Side-chain replacements in a minibinder against a Blastococcus N-acetyltransferase domain-containing protein

The target is an N-acetyltransferase domain-containing protein from Blastococcus.

Target sequence: MHERGEATYLIAWDGDVPCGRVSLFHRSKYERVREVLGDIPEINALEATSRGVGIGSRLIASAEESARTLGATRMGLAVEHGNGGARRLYERLGYVEWEHGDVVDRWVERDGDGTVVREHADLCSYLVRRLT

Starting minibinder: MSKRKISVNVKVRAEKVSPNFKNVIIGIVNFEVDLYEGESLEDVLEDFLENHQDELEELAEKVIKENPDIEPHHLTFTIEVEDEEEEEQ

A model of the two together, with the target as the first chain:
């Protein structure tokens, strides 16, 4: 079996102008999530250019529909502890914090030679929704 | 600290989503990116999507302009990273 990674990338539009985006990874980037829940689709990076107009909710709904098309019955995401706005949005949409504690979101910045110039580790809550 | 890298292919498929039918492939664009020591394919996906947002938006705008029967919200992209280091027999 060869390794591969897949994501679905969705754009929200205001007319023909992009106003938001979301990436749906077809399996979690977090090993702990994969160990506990198996391969569930996972939202990575939800961005909207305007708040209060429901763009985030629409992107999440589109990602959920894409996940259903992949045959998924659950979907997950990580939320940084300081991001109460995103937390409230996901909770309103039926996401519930899993019972296995924080995940650590690690990523690095590299220069042109590939040398790591900055490392990041952010503690996040992990939220899950059953797709019916 | 040492680094190791190989080049991997990122395939971007532009697709028209249909609620009642299979998605229709509109176009495919390929990118070559680096995979470094300690990175997973999900790390490559994340980095690619973060660093190519403008290019993906330009592609989306081009596809919509060239396909006036596609509503923008029916356009989606599948991003695929594969390890292609296998040798043929």
């Amino acid at each position: 079996m060869h390794e591969r990674g897949e994501a679905t990338y969705l754009i929200a539009w205001d007319g023909d102008v992009p106003c938001g985006r979301v990436s749906l990874f077809h399996r979690s980037k977090y090993e702990r999530v994969r160990e506990v829940l198996g391969d569930i689709p996972e939202i990575n990076a939800l961005e909207a250019t305007s708040r209060g107009v429901g763009i985030g909710s629409r992107l999440i709904a589109s990602a959920e529909e894409s996940a259903r098309t992949l045959g998924a019955t659950r979907m997950g995401l990580a939320v940084e502890h300081g991001n109460g706005g995103a937390r409230r949005l996901y909770e309103r949409l039926g996401y519930v914090e899993w019972e296995h504690g924080d995940v650590v979101d690690r990523w690095v910045e590299r220069d042109g030679d590939g040398t790591v110039v900055r490392e990041h580790a952010d503690l996040c809550s992990y939220l899950v929704r059953r797709l019916t | 600290m040492s680094k190791r890298k190989i080049s991997v292919n990122v395939k971007v498929r532009a697709e028209k989503v249909s609620p009642n039918f299979k998605n229709v492939i509109i176009g495919i664009v390929n990118f070559e990116v680096d995979l470094y020591e300690g990175e997973s394919l999900e790390d490559v996906l994340e980095d690619f999507l973060e660093n190519h947002q403008d290019e993906l938006e330009e592609l989306a705008e081009k596809v919509i302009k060239e396909n006036p029967d596609i509503e923008p919200h029916h356009l989606t992209f599948t991003i695929e990273v594969e390890d292609e280091e296998e040798e043929e027999q």

All structures and binding changes here are computed predictions, and none has been checked by measurement.

The first trial makes Leu45→Tyr + Leu49→Ile + Pro72→Tyr in the binder. In its first helix, Leu45 lies against target Gly5, Glu6, Ala7 and Phe25, and Leu49 against target Tyr9, while loop residue Pro72 touches and backbone-bonds to target Trp13. For this variant, predicted affinity falls sharply. Tyr45 adds a hydrogen bond to the target backbone and Ile49 keeps its partner, but Tyr72 has no lasting contact. Losing the hold on Trp13 may matter, though no single replacement can be blamed.

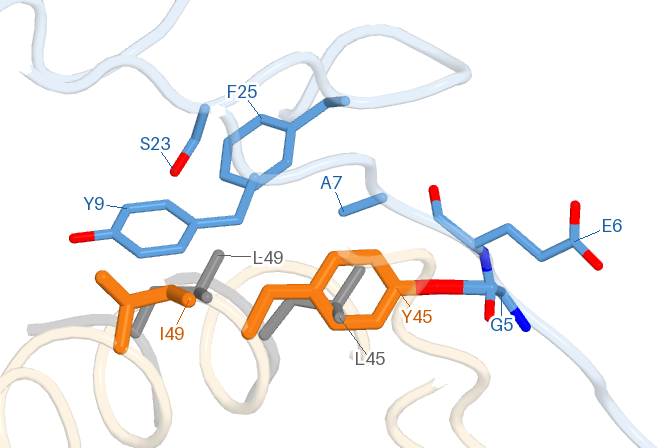
Leu45→Tyr and Leu49→Ile near target Ala7, Tyr9 and Phe25, with old side chains gray, new ones orange and target residues blue. Each close-up shows one of several predicted models, with close polar atoms joined by dashes; the description keeps to bonds found in a majority of the models.

Pro68→Leu changes a loop residue with no regular target contact. Per the model, it probably impairs recognition severely, and no reliable bound arrangement emerges. Contacts cannot explain this, but proline restricts the backbone and may help shape the loop.

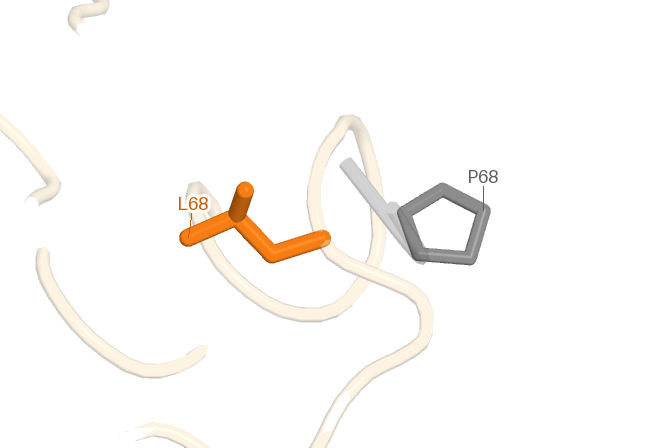
Pro68→Leu, with no target residue near enough to draw.

Next is Tyr36→Trp + Leu41→Lys + Pro72→Tyr. Tyr36, on the second strand, rests against target Arg110 and Gly114, helical Leu41 covers target Glu3 through Gly5, and Pro72 meets target Trp13. Compared with the working design, the set is predicted to reduce affinity. Trp36 also reaches target Asp113, and Tyr72 touches target Trp13 and Asp16 without the backbone bond. Lys41 trades leucine's packing for a salt bridge to target Glu6, possibly a poor exchange.

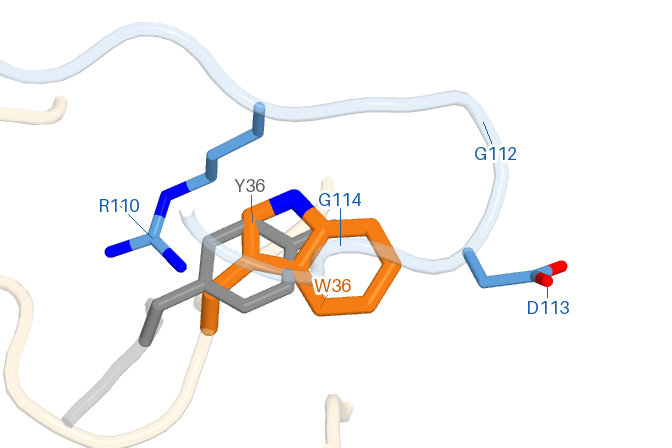
Tyr36→Trp beside target Arg110, Asp113 and Gly114.

Glu39→Asp + Glu46→Gly + Glu61→Asp shortens three acidic residues. Loop residue Glu39 pairs with target Arg110. On the helix, Glu46 engages target Phe25, Lys29 and Asn44, and Glu61 touches target Trp13. Incorporating these should leave predicted affinity about level. Asp39 keeps its salt bridge, while Gly46 and Asp61 only graze the target. Removing Glu46's repulsion with target Asp105 may offset the losses.

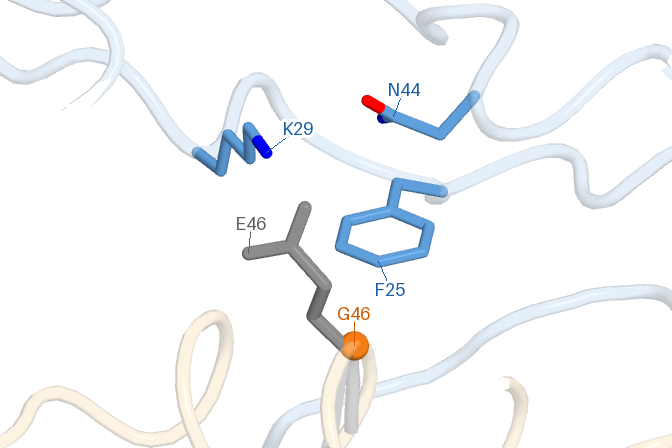
Glu46→Gly near target Phe25, Lys29 and Asn44.

Consider Leu49→Phe, at the helix position facing target Tyr9, which tends to worsen modelled binding. The ring reaches target Ala7, Ser23 and Phe25 too, but binder Glu46 loses its packing against Phe25. The extra bulk may crowd a site that leucine already fits.

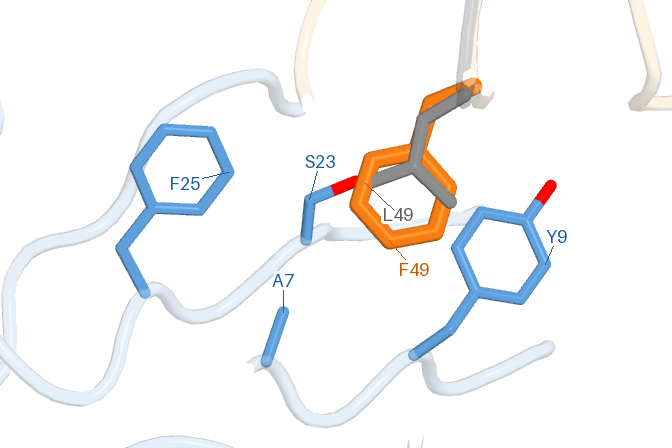
Leu49→Phe among target Ala7, Tyr9, Ser23 and Phe25.

Ile64→Trp enlarges a helix residue that has no persistent target contact. For this variant, computed affinity stays about level. Trp64 meets target Trp13 and Asp16, while binder Pro72 loses its backbone bond to Trp13, so gain and loss may cancel.

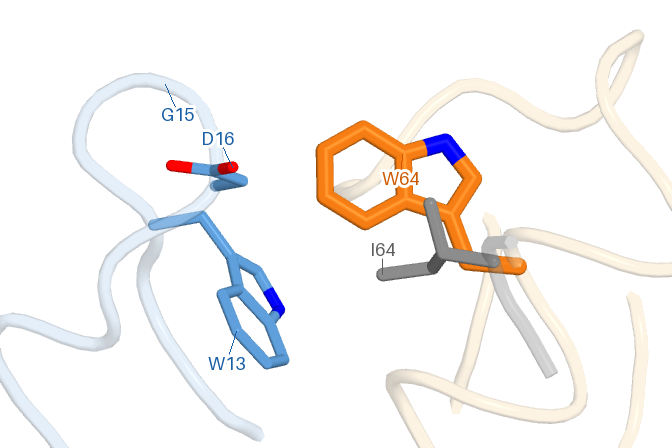
Ile64→Trp beside target Trp13 and Asp16.

In Ala60→Leu + Ile64→Trp + Glu86→Asn, helical Ala60 starts against target Trp13, Ile64 lacks a regular partner, and tail residue Glu86 grazes target His2. Per the model, the combination probably impairs recognition. Leu60 touches target Ile11 and Trp13, Trp64 retains only target Asp16 of the partners it had alone, and Asn86 brushes target Met1. Since Trp64 alone is tolerated, two enlarged neighbors may be competing for room.

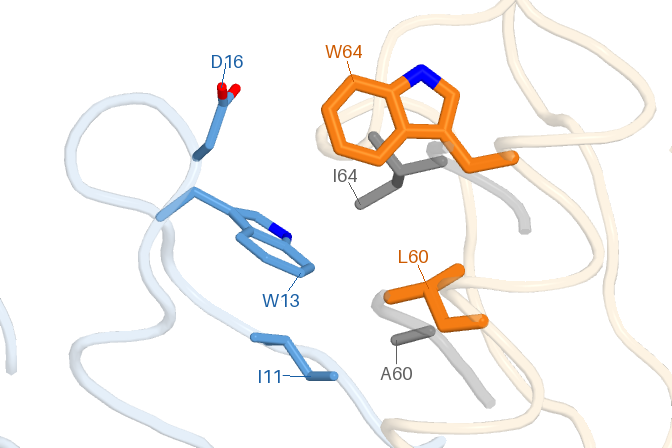
Ala60→Leu and Ile64→Trp near target Ile11, Trp13 and Asp16.

Tyr36→Phe + Phe77→Thr + Val81→Ile alters the contact with target Arg110 and Gly114, plus two third-strand residues whose backbones pair with target Tyr9 and Gly5, respectively. Against the working design, it is predicted to reduce affinity greatly. The binder shifts, with Thr77 pairing with target Ile11, Ile81 with target Ala7, and Phe36 losing contact. The strand has slipped two residues out of register, a likely cause of the loss that cannot be assigned to one replacement.

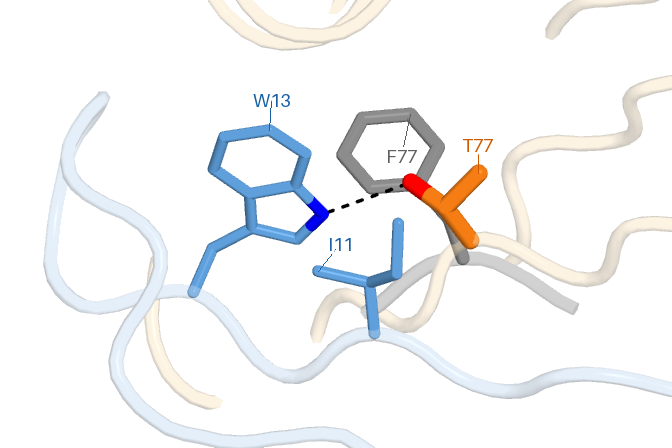
Phe77→Thr near target Ile11 and Trp13, with the old binder laid onto the new pose.

Phe77→Arg puts a charge on the strand residue that both backbone-bonds to target Tyr9 and leans against it. Incorporating it is expected to cut affinity drastically, and the model finds no trustworthy complex. This hydrophobic spot probably cannot accommodate a charged group.

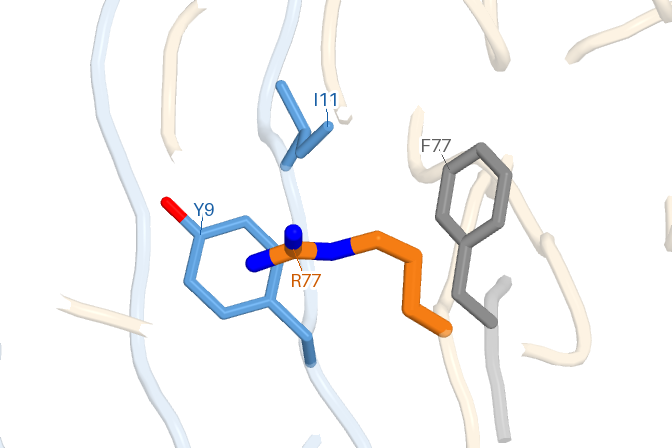
Phe77→Arg near target Tyr9 and Ile11.

Consider Phe77→Leu, at that same contact with target Tyr9, which tends to improve predicted binding. Leu77 keeps the backbone pairing and packing. Binder Glu57 now touches and hydrogen-bonds to Tyr9, and Leu49 reaches target Phe25, although Thr76 loses a bond to the target backbone. A smaller hydrophobic residue probably lets the helix settle closer. This becomes the working design.

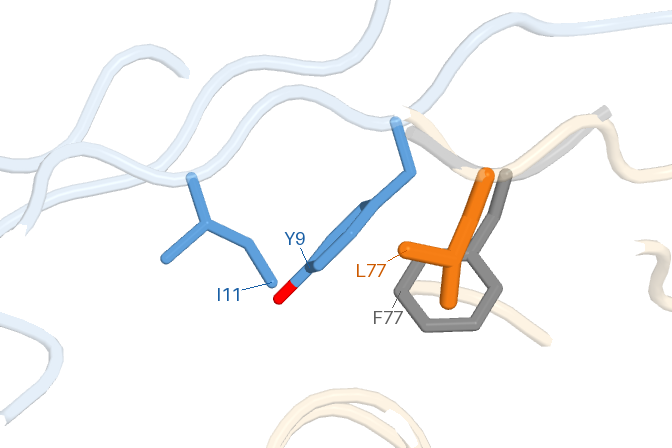
Phe77→Leu near target Tyr9 and Ile11.

Glu57→Val replaces a helix residue that hydrogen-bonds to target Tyr9, touches target Ile11 and Pro18, and forms a salt bridge with target Arg21. For this variant, modelled affinity holds roughly steady. Val57 keeps only Pro18, suggesting that the polar links add little net benefit and are unlikely to explain the gain from Leu77.

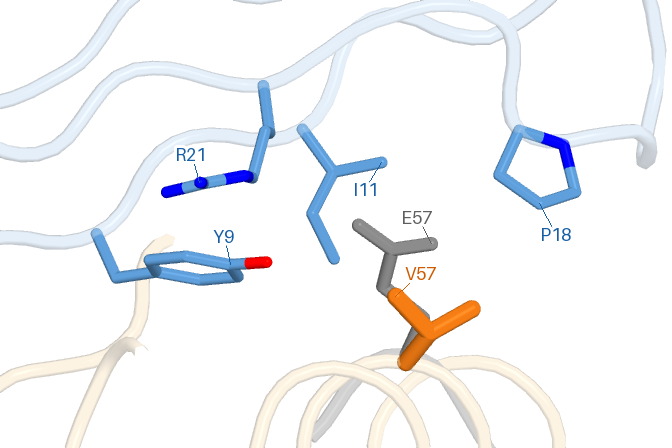
Glu57→Val among target Tyr9, Ile11, Pro18 and Arg21.

Next comes His73→Asp + Thr76→Ser + Glu80→Ile. Loop residue His73 skims target Trp13. On the third strand, Thr76 touches target Leu10, and Glu80 pairs with target Arg4 while sitting near the like charge of target Glu6. Per the model, recognition probably stays intact. Asp73 and Ser76 make only faint contact, and Ile80 lies against Arg4 and Glu6. Dropping an attraction and a repulsion together may roughly balance.

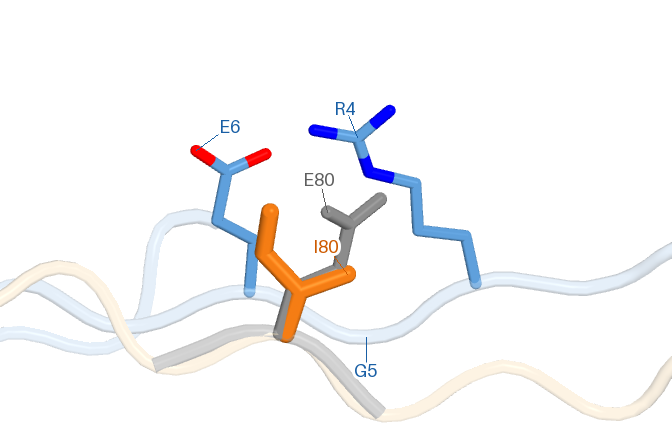
Glu80→Ile across from target Arg4, Gly5 and Glu6.

Leu35→Arg + Thr76→Ser + Glu80→Ile combines those changes opposite target Leu10, Arg4 and Glu6 with one at Leu35, a second-strand residue lacking a regular partner. Compared with the working design, it is predicted to enhance affinity. Arg35 forms a salt bridge with target Glu3, and Ser76 and Ile80 behave as before. The new charge pair is a plausible reason, though Arg35 is never tested alone. All three replacements join the working design.

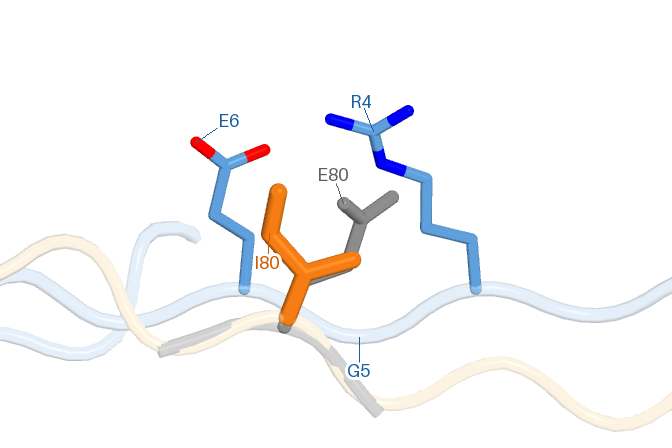
Glu80→Ile, in the variant carrying Arg35, across from target Arg4 and Glu6.

Glu42→Tyr changes a helix residue that touches target Phe25, Arg27 and Lys29, with a salt bridge to Arg27. Incorporating it should make little difference to predicted affinity. Tyrosine keeps those neighbors and hydrogen-bonds to Arg27, apparently an adequate substitute for the charge pair.

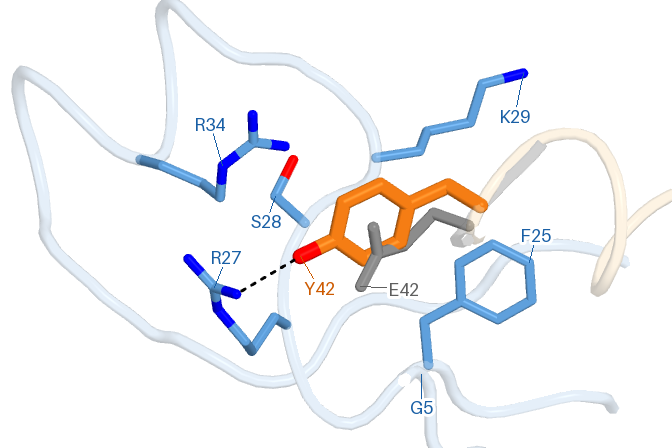
Glu42→Tyr beside target Phe25, Arg27 and Lys29.

Consider Asp43→Met + Glu57→Asp + Glu85→Tyr, where helical Asp43 has no regular partner, Glu57 engages target Tyr9, Ile11, Pro18 and Arg21, and Glu85 backbone-pairs with target Met1. The set tends to leave computed binding alone. Met43 grazes target Arg106, Asp57 keeps the polar links, and Tyr85 adds packing on Met1 and a hydrogen bond to target Glu3. These additions may be too peripheral to matter.

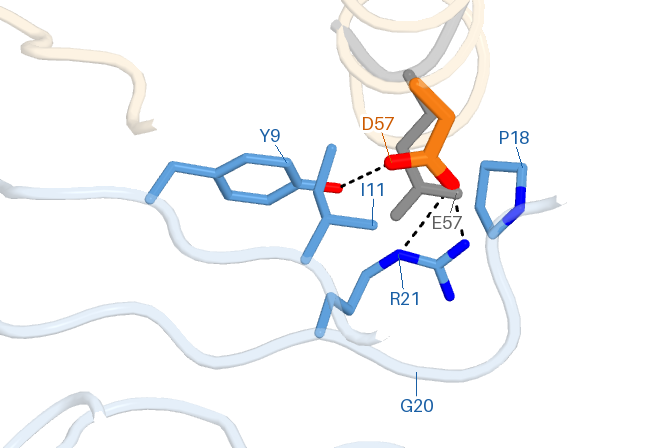
Glu57→Asp near target Tyr9, Pro18 and Arg21.

Val81→Lys changes the strand residue paired with target Gly5. For this variant, predicted affinity drops steeply. That backbone pairing survives, but binder Leu41 loses Gly5, Glu82 loses its hydrogen bond to target His2, and Glu85 unpairs from target Met1. Valine favors strands and probably supports local packing that a long, charged side chain disturbs.

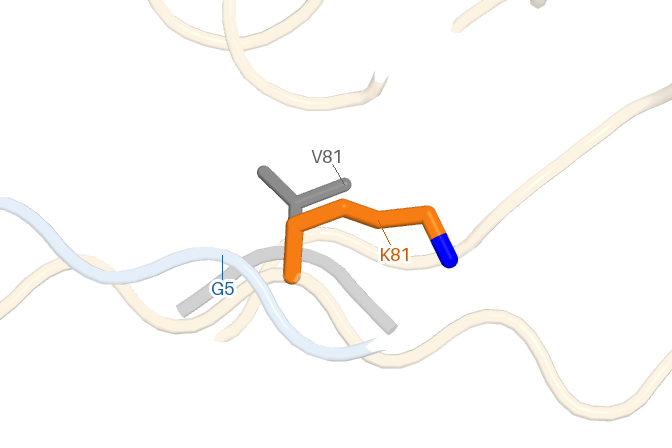
Val81→Lys opposite target Gly5.

Ile80→Lys alters the neighboring residue, which lies against target Arg4 and Glu6. Per the model, it probably preserves recognition. Lys80 touches only Glu6. Adjacent strand side chains point opposite ways, so position 80 may be exposed enough to accept a charge that position 81 cannot.

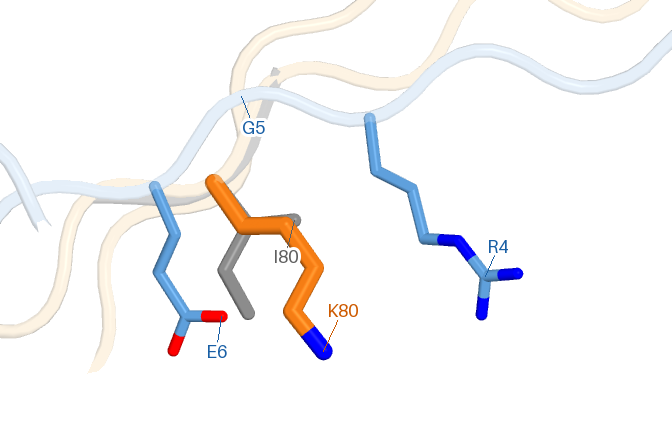
Ile80→Lys across from target Arg4 and Glu6.

In Leu49→His + Ile64→Tyr + Glu82→Trp, Leu49 starts against target Tyr9 and Phe25, Ile64 now against target Trp13, and strand residue Glu82 against target His2 and Arg4. Relative to the working design, the set is predicted to reduce affinity. His49 gains hydrogen bonds to target Ser23 and Asn44, but Tyr64 merely brushes target Asp16, Trp82 loses His2, and binder Glu57 leaves Tyr9. A ring at 49 may again fit poorly, though the other replacements could share the cost.

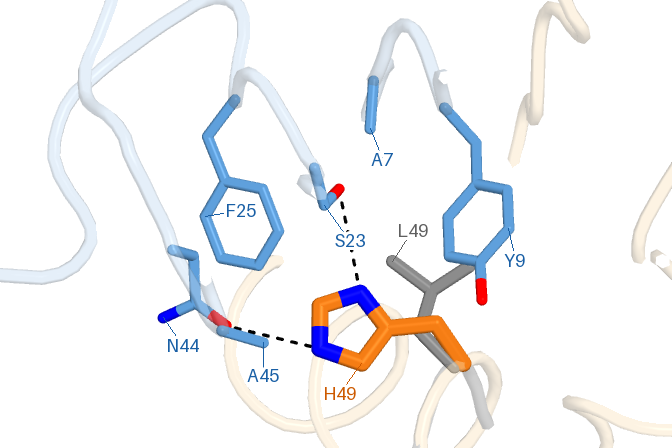
Leu49→His among target Tyr9, Ser23, Phe25 and Asn44.

The best design overall carries Leu35→Arg + Thr76→Ser + Phe77→Leu + Glu80→Ile. It is predicted to bind better than the start, with a confidently modelled interface.

Final sequence: MSKRKISVNVKVRAEKVSPNFKNVIIGIVNFEVDRYEGESLEDVLEDFLENHQDELEELAEKVIKENPDIEPHHLSLTIIVEDEEEEEQ

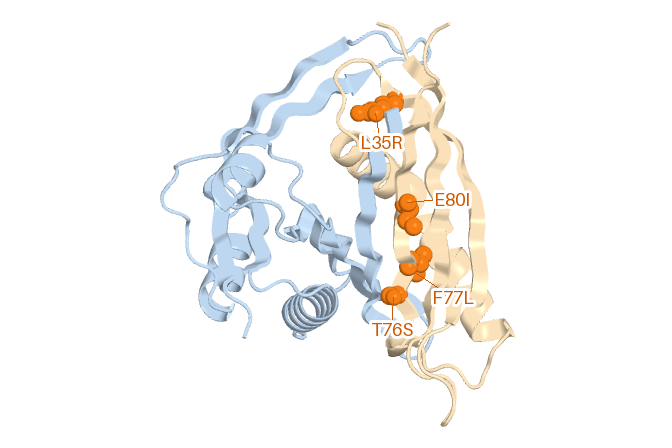
The final complex, with the target pale blue, the binder pale orange and side chains that differ from the start as orange spheres.

The predictions favor a binder strand paired in register with the target's first strand, with binder positions 77, 79, 81, 83 and 85 opposite target Tyr9, Ala7, Gly5, Glu3 and Met1. Alongside it, helix leucines 41, 45, 49 and 56 cover the surface from target Glu3 to Tyr9 and Phe25. The preferred side chains are modest and hydrophobic, particularly leucine at 49 and 77 and valine at 81. Arginine at 35 appears to suit target Glu3, and Tyr36, Ala60 and Pro72 are worth keeping, although all that evidence comes from combined replacements.

Binder positions 42, 57, 64 and 80 tolerate quite different side chains. The predictions argue against positive charge at 77 or 81, a ring at 49, and replacing Pro68 with leucine, and they repeatedly show that extra contacts need not mean tighter modelled binding.